# Nanobody design against a bacterial VapC family toxin

Target, a VapC family toxin from a bacterial type II toxin-antitoxin system: MRLLLDTVAFIWLVDGNTRLVESARAAITDPANELYLSAASAWEIAIKYELGRLRLRVPPHEYVVEQRRLHRINSLPITEESTLQVGKLPGLHRDPFDRILVAQAIVEGLTIVTSDRLVSMYPVRVIW

Starting nanobody, numbered sequentially rather than by an antibody scheme: QVQLVESGGGSVQPGGSLRLSCVVSGYSITVLAAGWFRQVPGKGLEWVSGIILEDDKTYYADSVKGRFTISQDNAKNTVYLQMNSLKPEDTAMYYCAALVKNRDTGLERKYWGKGTQVTVSS

In silico complex, binder last:
């Protein structure tokens, strides 16, 4: 499977947080699966860190790049096609970071790793 | 193996009603969320309605609000879509999707049915 981690799943993976349940962790660690983190998640991390809403031991540019490398997670850039797909989504989420992740998963054919069950309402594959 | 089977599709006149059913079967499963999607040939999938089974919270696309009602029968692992005041533009293949938890592994995964046709015409 080609897996897109949502932002919180990435943070929990890096922290070793048990909120990342065993089934999701098993999917992430399976070498048959390709892992992706959106540039939108990197952006969300940088914003929350700057606002004091997310504590990191290193700055976001070090945190994101190094932890993606250590966990074999590819960077997923945001394309014009993905951004335009956002306007076609039903109004289930207000958060633009959640909406762009869903749009990217639809356009790129990715499965989202998320604990947010409302994400299953979009025409996208989900796993947790 | 998880399976979703839709039924209740058919042909009706404008203003008519249909009730779609989606039966979810499998070993040691819990249905967490479910929804209905529809597709007209040559167009993408359109989300219609969804339900979070834990709290019975329902969601509707603007195009169907007030006409369609999603519901569940938890004892039967079945999700329903009551479609009233049907219009020609509701003509589509209707697909059920469900987020299903395997109780043995804890894995939550989305599954799709094969679809049931709804045709609304004079």
């Amino acid at each position: 499977m080609r897996l897109l981690l949502d932002t919180v799943a990435f943070i929990w993976l890096v922290d070793g947080n048990t909120r990342l349940v065993e089934s999701a962790r098993a999917a992430i660690t399976d070498p048959a699966n390709e892992l992706y983190l959106s540039a939108a998640s990197a952006w969300e991390i940088a914003i929350k860190y700057e606002l004091g809403r997310l504590r990191l031991r290193v700055p976001p540019h070090e945190y994101v790049v190094e932890q993606r490398r250590l966990h074999r997670i590819n960077s997923l850039p945001i394309t014009e096609e993905s951004t335009l797909q956002v306007g076609k989504l039903p109004g289930l989420h207000r958060d633009p970071f959640d909406r762009i992740l869903v749009a990217q998963a639809i356009v790129e054919g990715l499965t989202i790793v998320t604990s947010d069950r409302l994400v299953s309402m979009y025409p996208v594959r989900v796993i947790w | 193996q998880v399976q979703l089977v839709e039924s209740g599709g058919g042909s009706v006149q404008p203003g008519g009603s249909l009730r779609l059913s989606c039966v979810v079967s499998g070993y040691s499963i819990t249905v967490l969320a479910a929804g209905w999607f529809r597709q007209v040939p040559g167009k993408g999938l359109e989300w219609v309605s969804g339900i979070i089974l834990e709290d019975d919270k329902t969601y509707y696309a603007d195009s169907v609000k007030g006409r369609f009602t999603i519901s569940q029968d938890n004892a039967k692992n079945t999700v329903y879509l009551q479609m009233n005041s049907l219009k020609p533009e509701d003509t589509a293949m209707y697909y059920c999707a469900a987020l299903v938890k395997n109780r043995d592994t804890g894995l939550e995964r989305k599954y799709w049915g094969k679809g049931t046709q709804v045709t609304v015409s004079s």

Every structure and effect on binding described here is computed, not measured.

## 1. Leu99→Ser and Lys110→Phe

In the binder's CDR3, Leu99 rests against target Arg117 and Ser120. Lys110 hydrogen-bonds to the target backbone at Ser120, Tyr122, Val124 and Val126.

The calculation favors this mutant, which becomes the incumbent. Phe110 trades those bonds for contact with target Tyr122 and Pro123, whose rings plausibly suit an aromatic partner. Ser99 still touches Ser120. Elsewhere in the binder, Ala33 reaches target Ser120 and Met121 and Glu108 pairs with the Val126 backbone, while Phe37 leaves Tyr122 and Pro123 and Glu54 loses its salt bridge to Arg117.

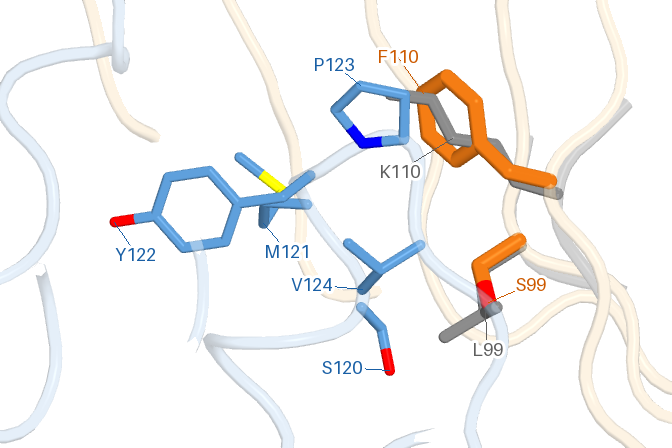
Lys110→Phe and Leu99→Ser near target Ser120 to Val124, with old side chains in gray, new ones in orange and target residues in blue. Dashes in these pictures mark polar contacts in a single prediction; the description keeps to bonds found in a majority of the models.

## 2. Tyr59→Met and Phe110→Leu

Tyr59, in the binder's CDR2, lies against target Leu92, Leu118 and Met121, while Phe110 covers target Tyr122 and Pro123.

Predicted affinity is far lower, and the binder cannot be placed reliably. Both replacements are hydrophobic but lack a ring, so shape may matter at one or both sites.

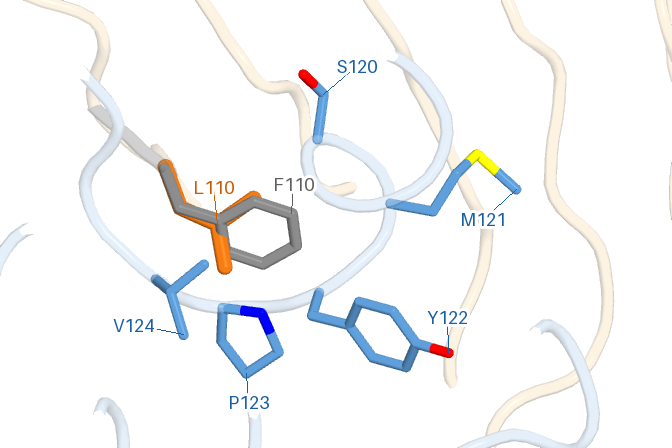
Phe110→Leu, overlaid on the earlier pose beside target Ser120 to Val124.

## 3. Tyr59→Ser and Gly106→Leu

Binder Tyr59 spans a hydrophobic patch, and Gly106 in CDR3 only grazes target Val126, Ile127 and Trp128.

The pair is strongly disfavored, with no dependable binding mode. Serine probably leaves the patch uncovered, and leucine may crowd the target's C-terminus, but the two effects cannot be separated.

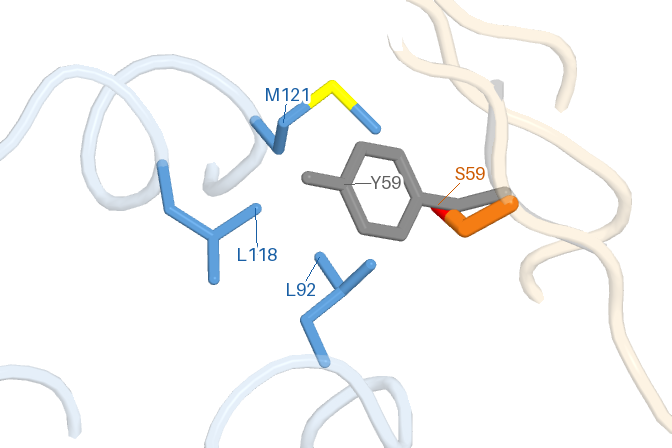
Tyr59→Ser, overlaid on the earlier pose with target Leu92, Leu118 and Met121.

## 4. Ser99→Thr

Binder Ser99 sits against Ser120, in a target helix. Threonine adds a methyl group.

This substitution is predicted to diminish binding. Thr99 keeps the contact and even gains a hydrogen bond to the Ser120 backbone, so the contacts do not explain the loss. Space may be too tight for a branched side chain.

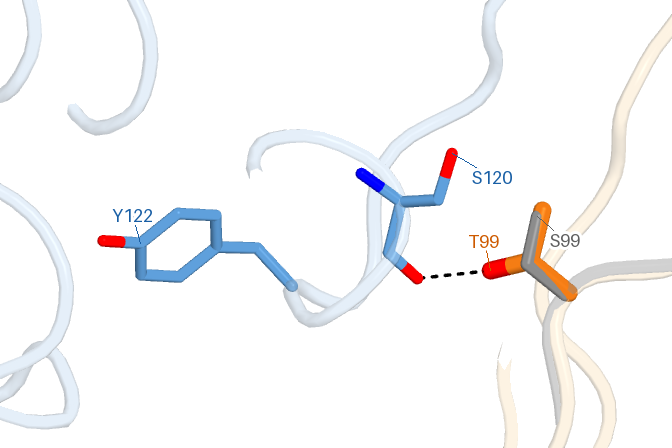
Ser99→Thr beside target Ser120 and Tyr122.

## 5. Tyr59→Arg

Here only binder Tyr59 changes, putting a long, charged side chain where the ring meets target Leu92, Leu118 and Met121.

The calculation strongly disfavors the mutant and yields no trustworthy complex. These nonpolar partners offer nothing to offset a buried charge and probably prefer tyrosine's flat face.

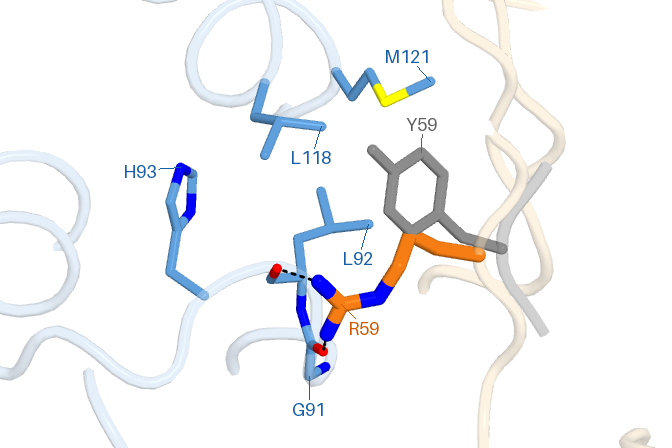
Tyr59→Arg among target Gly91, Leu92, His93, Leu118 and Met121.

## 6. Ala33→Gln and Gly50→Tyr

Ala33, in the binder's CDR1, touches target Ser120 and Met121. Gly50, in CDR2, just brushes Met121.

Together the substitutions are predicted to be highly deleterious, and the docking is uncertain. Both add bulk where small residues may let the target helix approach closely, so either could obstruct it.

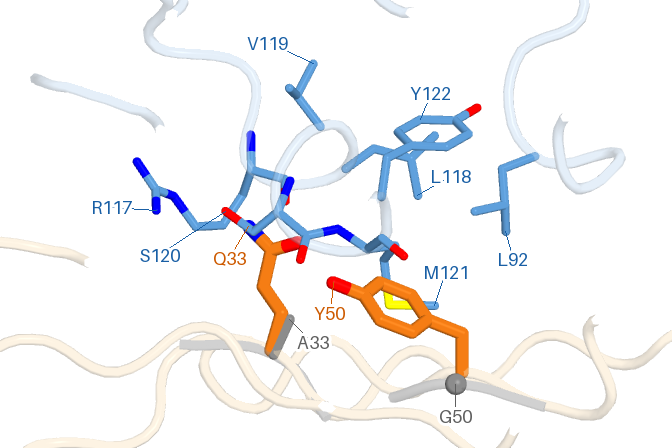
Ala33→Gln and Gly50→Tyr, overlaid on the earlier pose with target Leu92 and Arg117 to Tyr122.

## 7. Tyr59→Trp

Tryptophan offers a larger aromatic surface than binder Tyr59 to the same partners, target Leu92, Leu118 and Met121.

Predicted affinity falls sharply, and no convincing arrangement emerges. Aromatic character alone is apparently not enough; the site seems to need tyrosine's size and shape, or perhaps its hydroxyl.

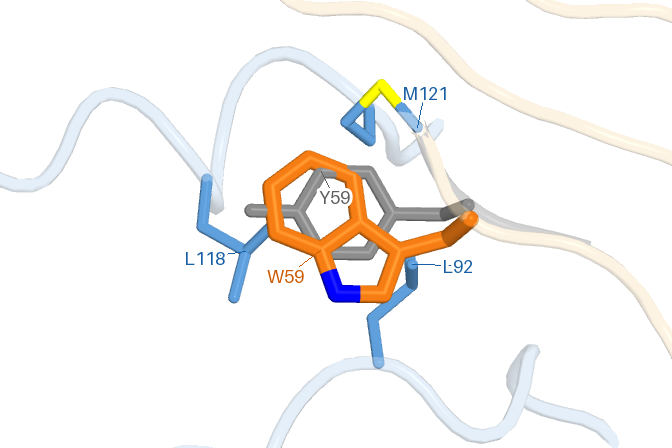
Tyr59→Trp, overlaid on the earlier pose with target Leu92, Leu118 and Met121.

## 8. Leu32→Tyr, Ser99→Thr and Phe110→Ser

Leu32, in the binder's CDR1, touches target Arg117. Ser99 meets target Ser120, and Phe110 meets Tyr122 and Pro123.

This combination is predicted to weaken binding greatly. The binder shifts, with Tyr32 still at Arg117, Thr99 hydrogen-bonded to Ser120 and Ser110 bonded to the Val126 backbone. Binder Phe37 returns to target Met121, Tyr122 and Pro123, but Ala33 loses its contacts and Ile52 leaves Arg117. The missing ring at 110 is a plausible cause, although Thr99 is already disfavored alone.

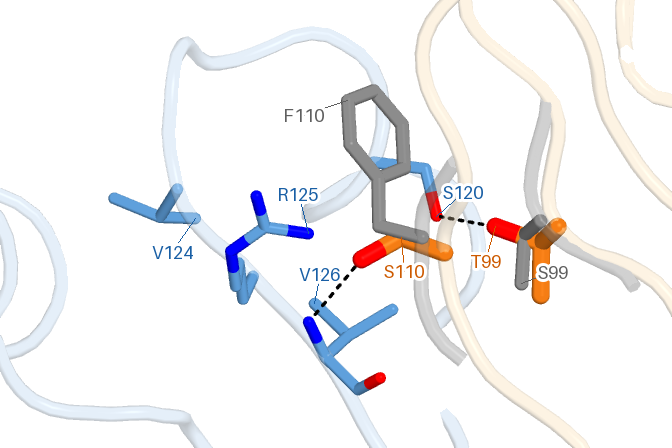
Phe110→Ser and Ser99→Thr near target Ser120 and Val124 to Val126, with the old binder overlaid on the new pose.

## 9. Ile52→Leu, Glu54→Asp and Glu108→Arg

In the binder's CDR2, Ile52 contacts target Arg117 and Met121, and Glu54 skims Arg117. Glu108 in CDR3 forms a salt bridge with Arg117 and pairs backbone to backbone with target Val126.

Predicted affinity is lower. Leu52 keeps both partners, and binder Asp54 and Asp55 each gain a salt bridge to Arg117. Arg108 retains the backbone bond but loses the bridge, and its positive charge near Arg117 may outweigh those gains.

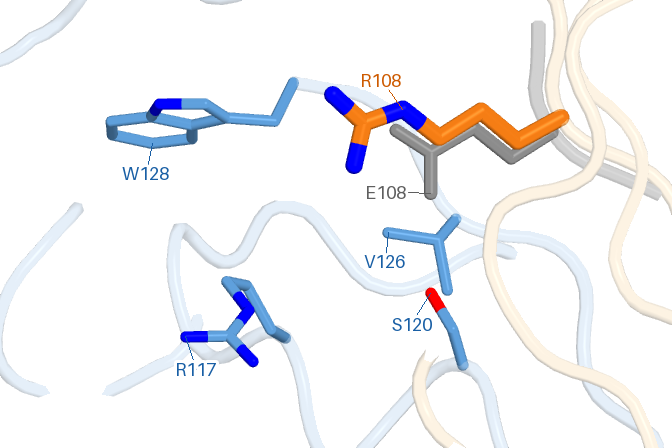
Glu108→Arg with target Arg117, Ser120, Val126 and Trp128.

## 10. Ser28→Gly, Thr30→Ile and Glu108→Ser

Ser28 and Thr30, in the binder's CDR1, have no persistent contact with the target. Glu108 engages target Arg117 and Val126.

The mutant is predicted to boost binding and takes over as the incumbent. Gly28 and Ile30 remain off the interface. Ser108 keeps the backbone pairing and adds another hydrogen bond to the Val126 backbone. Binder Glu54 regains its bridge to Arg117, while Lys101 and Gly106 bond to the backbone of target Trp128. A small, neutral residue at 108 may let CDR3 settle along the target's tail, though the CDR1 changes could contribute indirectly.

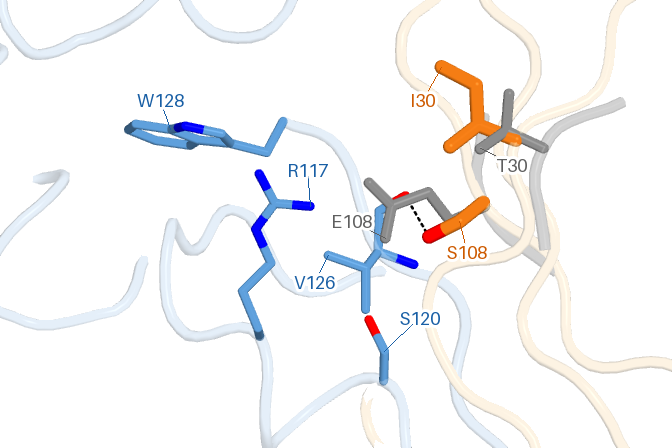
Glu108→Ser and Thr30→Ile, shown with target Arg117, Ser120, Val126 and Trp128.

## 11. Arg109→Ile

Arg109, in the binder's CDR3, lies against target Arg125, bringing like charges together.

The substitution is predicted to be beneficial and is carried forward. Ile109 hardly reaches Arg125, so relief of repulsion is a likelier explanation than any contact of its own. Binder Leu107 now touches Arg125, and Ser108 exchanges its extra hydrogen bond for close contact with target Val126.

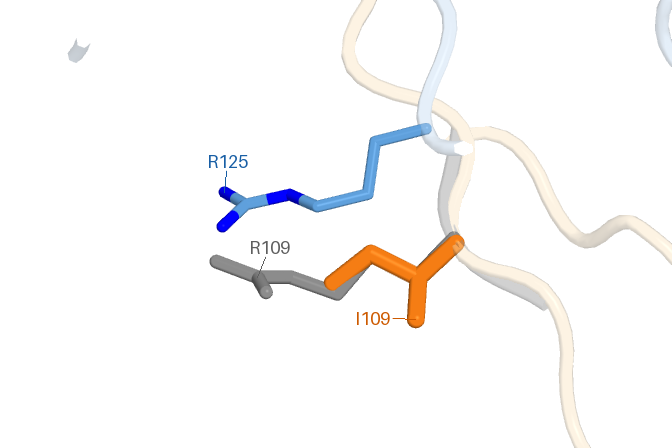
Arg109→Ile next to target Arg125.

## 12. Gly50→Pro and Leu107→Val

Binder Gly50 lies at the edge of target Met121. Leu107, in CDR3, nestles against target Met1, Arg125 and Ile127.

The calculation disfavors this mutant by a wide margin. The shorter Val107 keeps Met1 and Ile127 but loses Arg125. Pro50 reaches target Leu118 and Met121, and binder Phe37, Trp47 and Phe110 gain contacts. However, Ala33 loses target Ser120, Ile52 loses Met121 and Tyr59 loses Leu92. Proline may be displacing its neighbors, although valine could share the cost.

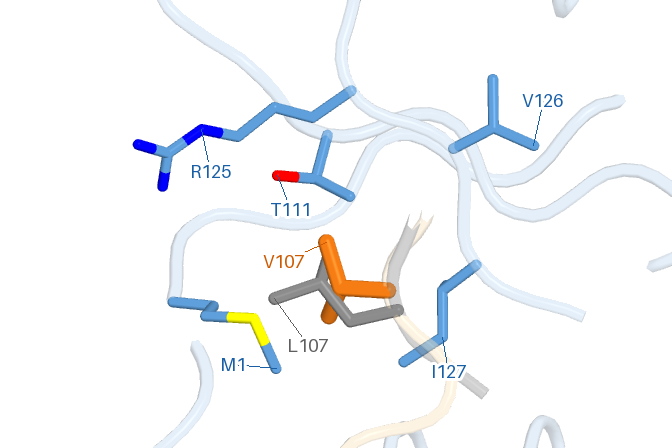
Leu107→Val with target Met1, Thr111 and Arg125 to Ile127.

## 13. Ser99→Leu and Leu107→Ile

Binder Ser99, beside target Ser120, reverts to its starting identity. Leu107, against target Met1, Arg125 and Ile127, becomes its isomer.

Predicted affinity is much lower, and the binder's position is unresolved. Crowding at 99 would agree with the threonine result, but altered branching at 107 may also matter.

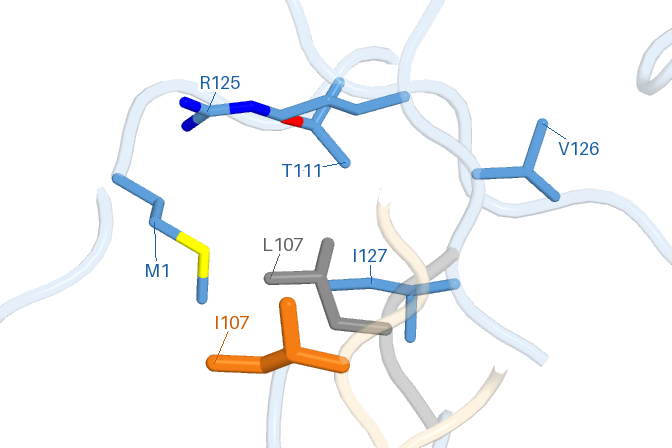
Leu107→Ile with target Met1, Thr111 and Arg125 to Ile127.

## 14. Gly50→Ser, Ser99→Met and Phe110→Tyr

These binder positions face neighboring target residues: Gly50 is marginally in contact with Met121, Ser99 touches Ser120, and Phe110 touches Tyr122 and Pro123.

The set is predicted to be severely deleterious and gives no reliable structure. Each side chain grows, so crowding is plausible, but the result does not show whether tyrosine alone would be tolerated at 110.

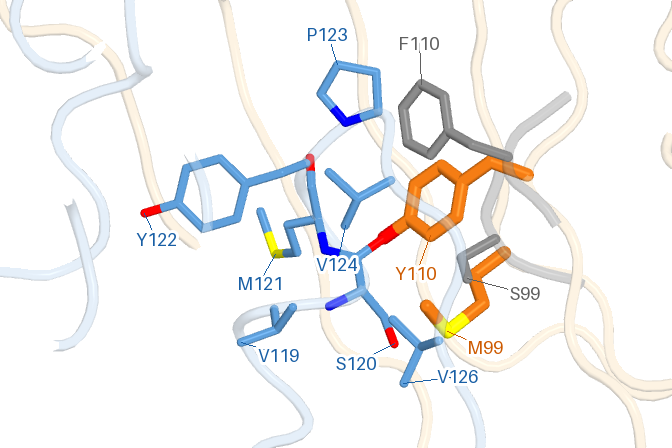
Phe110→Tyr and Ser99→Met, overlaid on the earlier pose with target Val119 to Val124 and Val126.

## 15. Phe110→Lys

Binder Phe110, against target Tyr122 and Pro123, returns to the starting lysine.

The reversion is predicted to diminish binding greatly. Lys110 hydrogen-bonds to the Ser120 backbone and touches Pro123, but contact with Tyr122 disappears and binder Ala33 loses target Met121. This single change shows that phenylalanine matters in the incumbent, probably because its ring covers the site better than a flexible, charged chain.

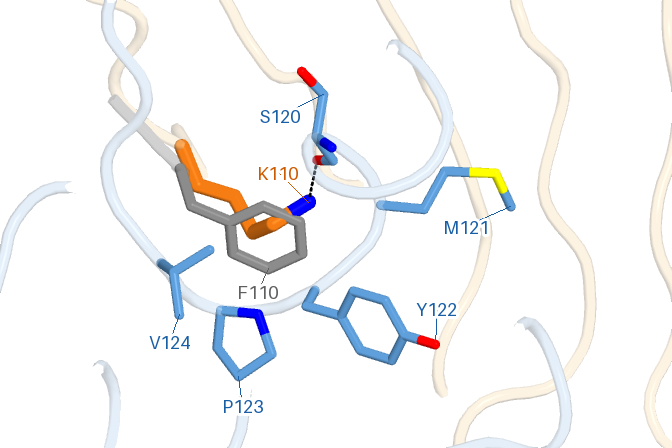
Phe110→Lys beside target Ser120 to Val124.

## 16. Gly50→Gln, Ile51→Phe and Phe110→Val

Gly50 and Ile51, in the binder's CDR2, make only glancing contact with target Met121. Phe110 lies over target Tyr122 and Pro123.

The mutant is heavily disfavored by the calculation, with no well-defined complex. Added bulk in CDR2 and the lost ring in CDR3 could each account for this.

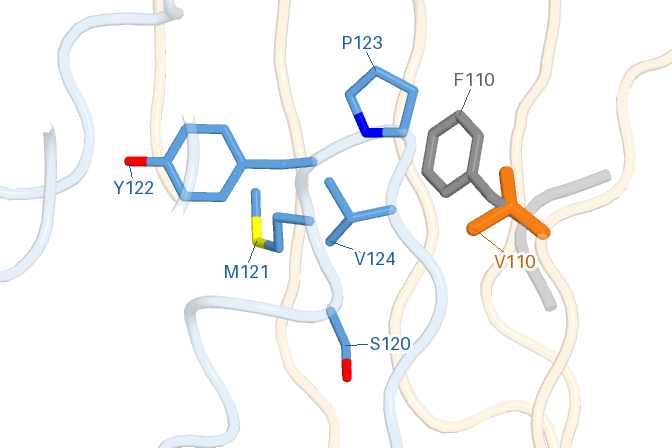
Phe110→Val, overlaid on the earlier pose beside target Ser120 to Val124.

## 17. Leu32→Phe

In the incumbent, binder Leu32 makes only faint contact with target Ser120.

The substitution is predicted to be roughly neutral and is not kept. Phe32 reaches target Arg117 and Ser120, and binder Asp55 gains a salt bridge to Arg117, but Ala33 loses Met121. The gains and loss may cancel.

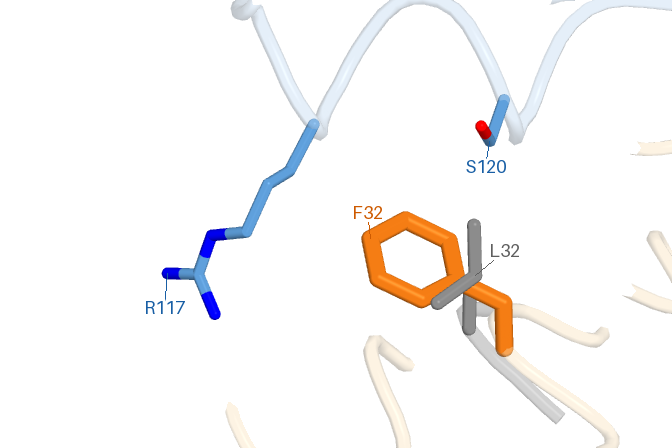
Leu32→Phe with target Arg117 and Ser120.

## The best design

Mutant 11 is the best overall, with a confidently modelled interface and far higher predicted affinity than the start. It carries Ser28→Gly, Thr30→Ile, Leu99→Ser, Glu108→Ser, Arg109→Ile and Lys110→Phe.

Final sequence: QVQLVESGGGSVQPGGSLRLSCVVSGYGIIVLAAGWFRQVPGKGLEWVSGIILEDDKTYYADSVKGRFTISQDNAKNTVYLQMNSLKPEDTAMYYCAASVKNRDTGLSIFYWGKGTQVTVSS

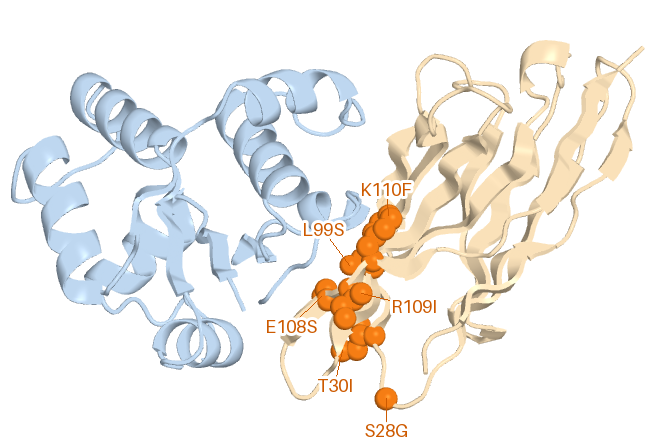
The final complex, with the target in pale blue, the binder in pale orange and side chains that differ from the start as orange spheres.

## What the target wants

The predictions favor two aromatic anchors on the binder: Tyr59 against target Leu92, Leu118 and Met121, and Phe110 against target Tyr122 and Pro123. Around them, binder Trp47 covers target Pro90 and Leu92, Ile52 meets Arg117 and Met121, and Glu54 supplies an acid for Arg117.

Near target Ser120 and Met121, they favor small binder residues: Ser99 and probably Ala33 and Gly50, though those two change only alongside other substitutions.

Along the target's C-terminus, the favored CDR3 bonds to the backbone, with Ser108 at Val126 and Lys101 and Gly106 at Trp128. Leu107 lies against target Met1, Arg125 and Ile127, and binder position 109 is better uncharged than positive.

The predictions argue against replacing either anchor, enlarging the small residues, or placing positive charge beside target Arg125 and probably Arg117. An extra hydrogen bond or salt bridge does not by itself ensure higher predicted affinity.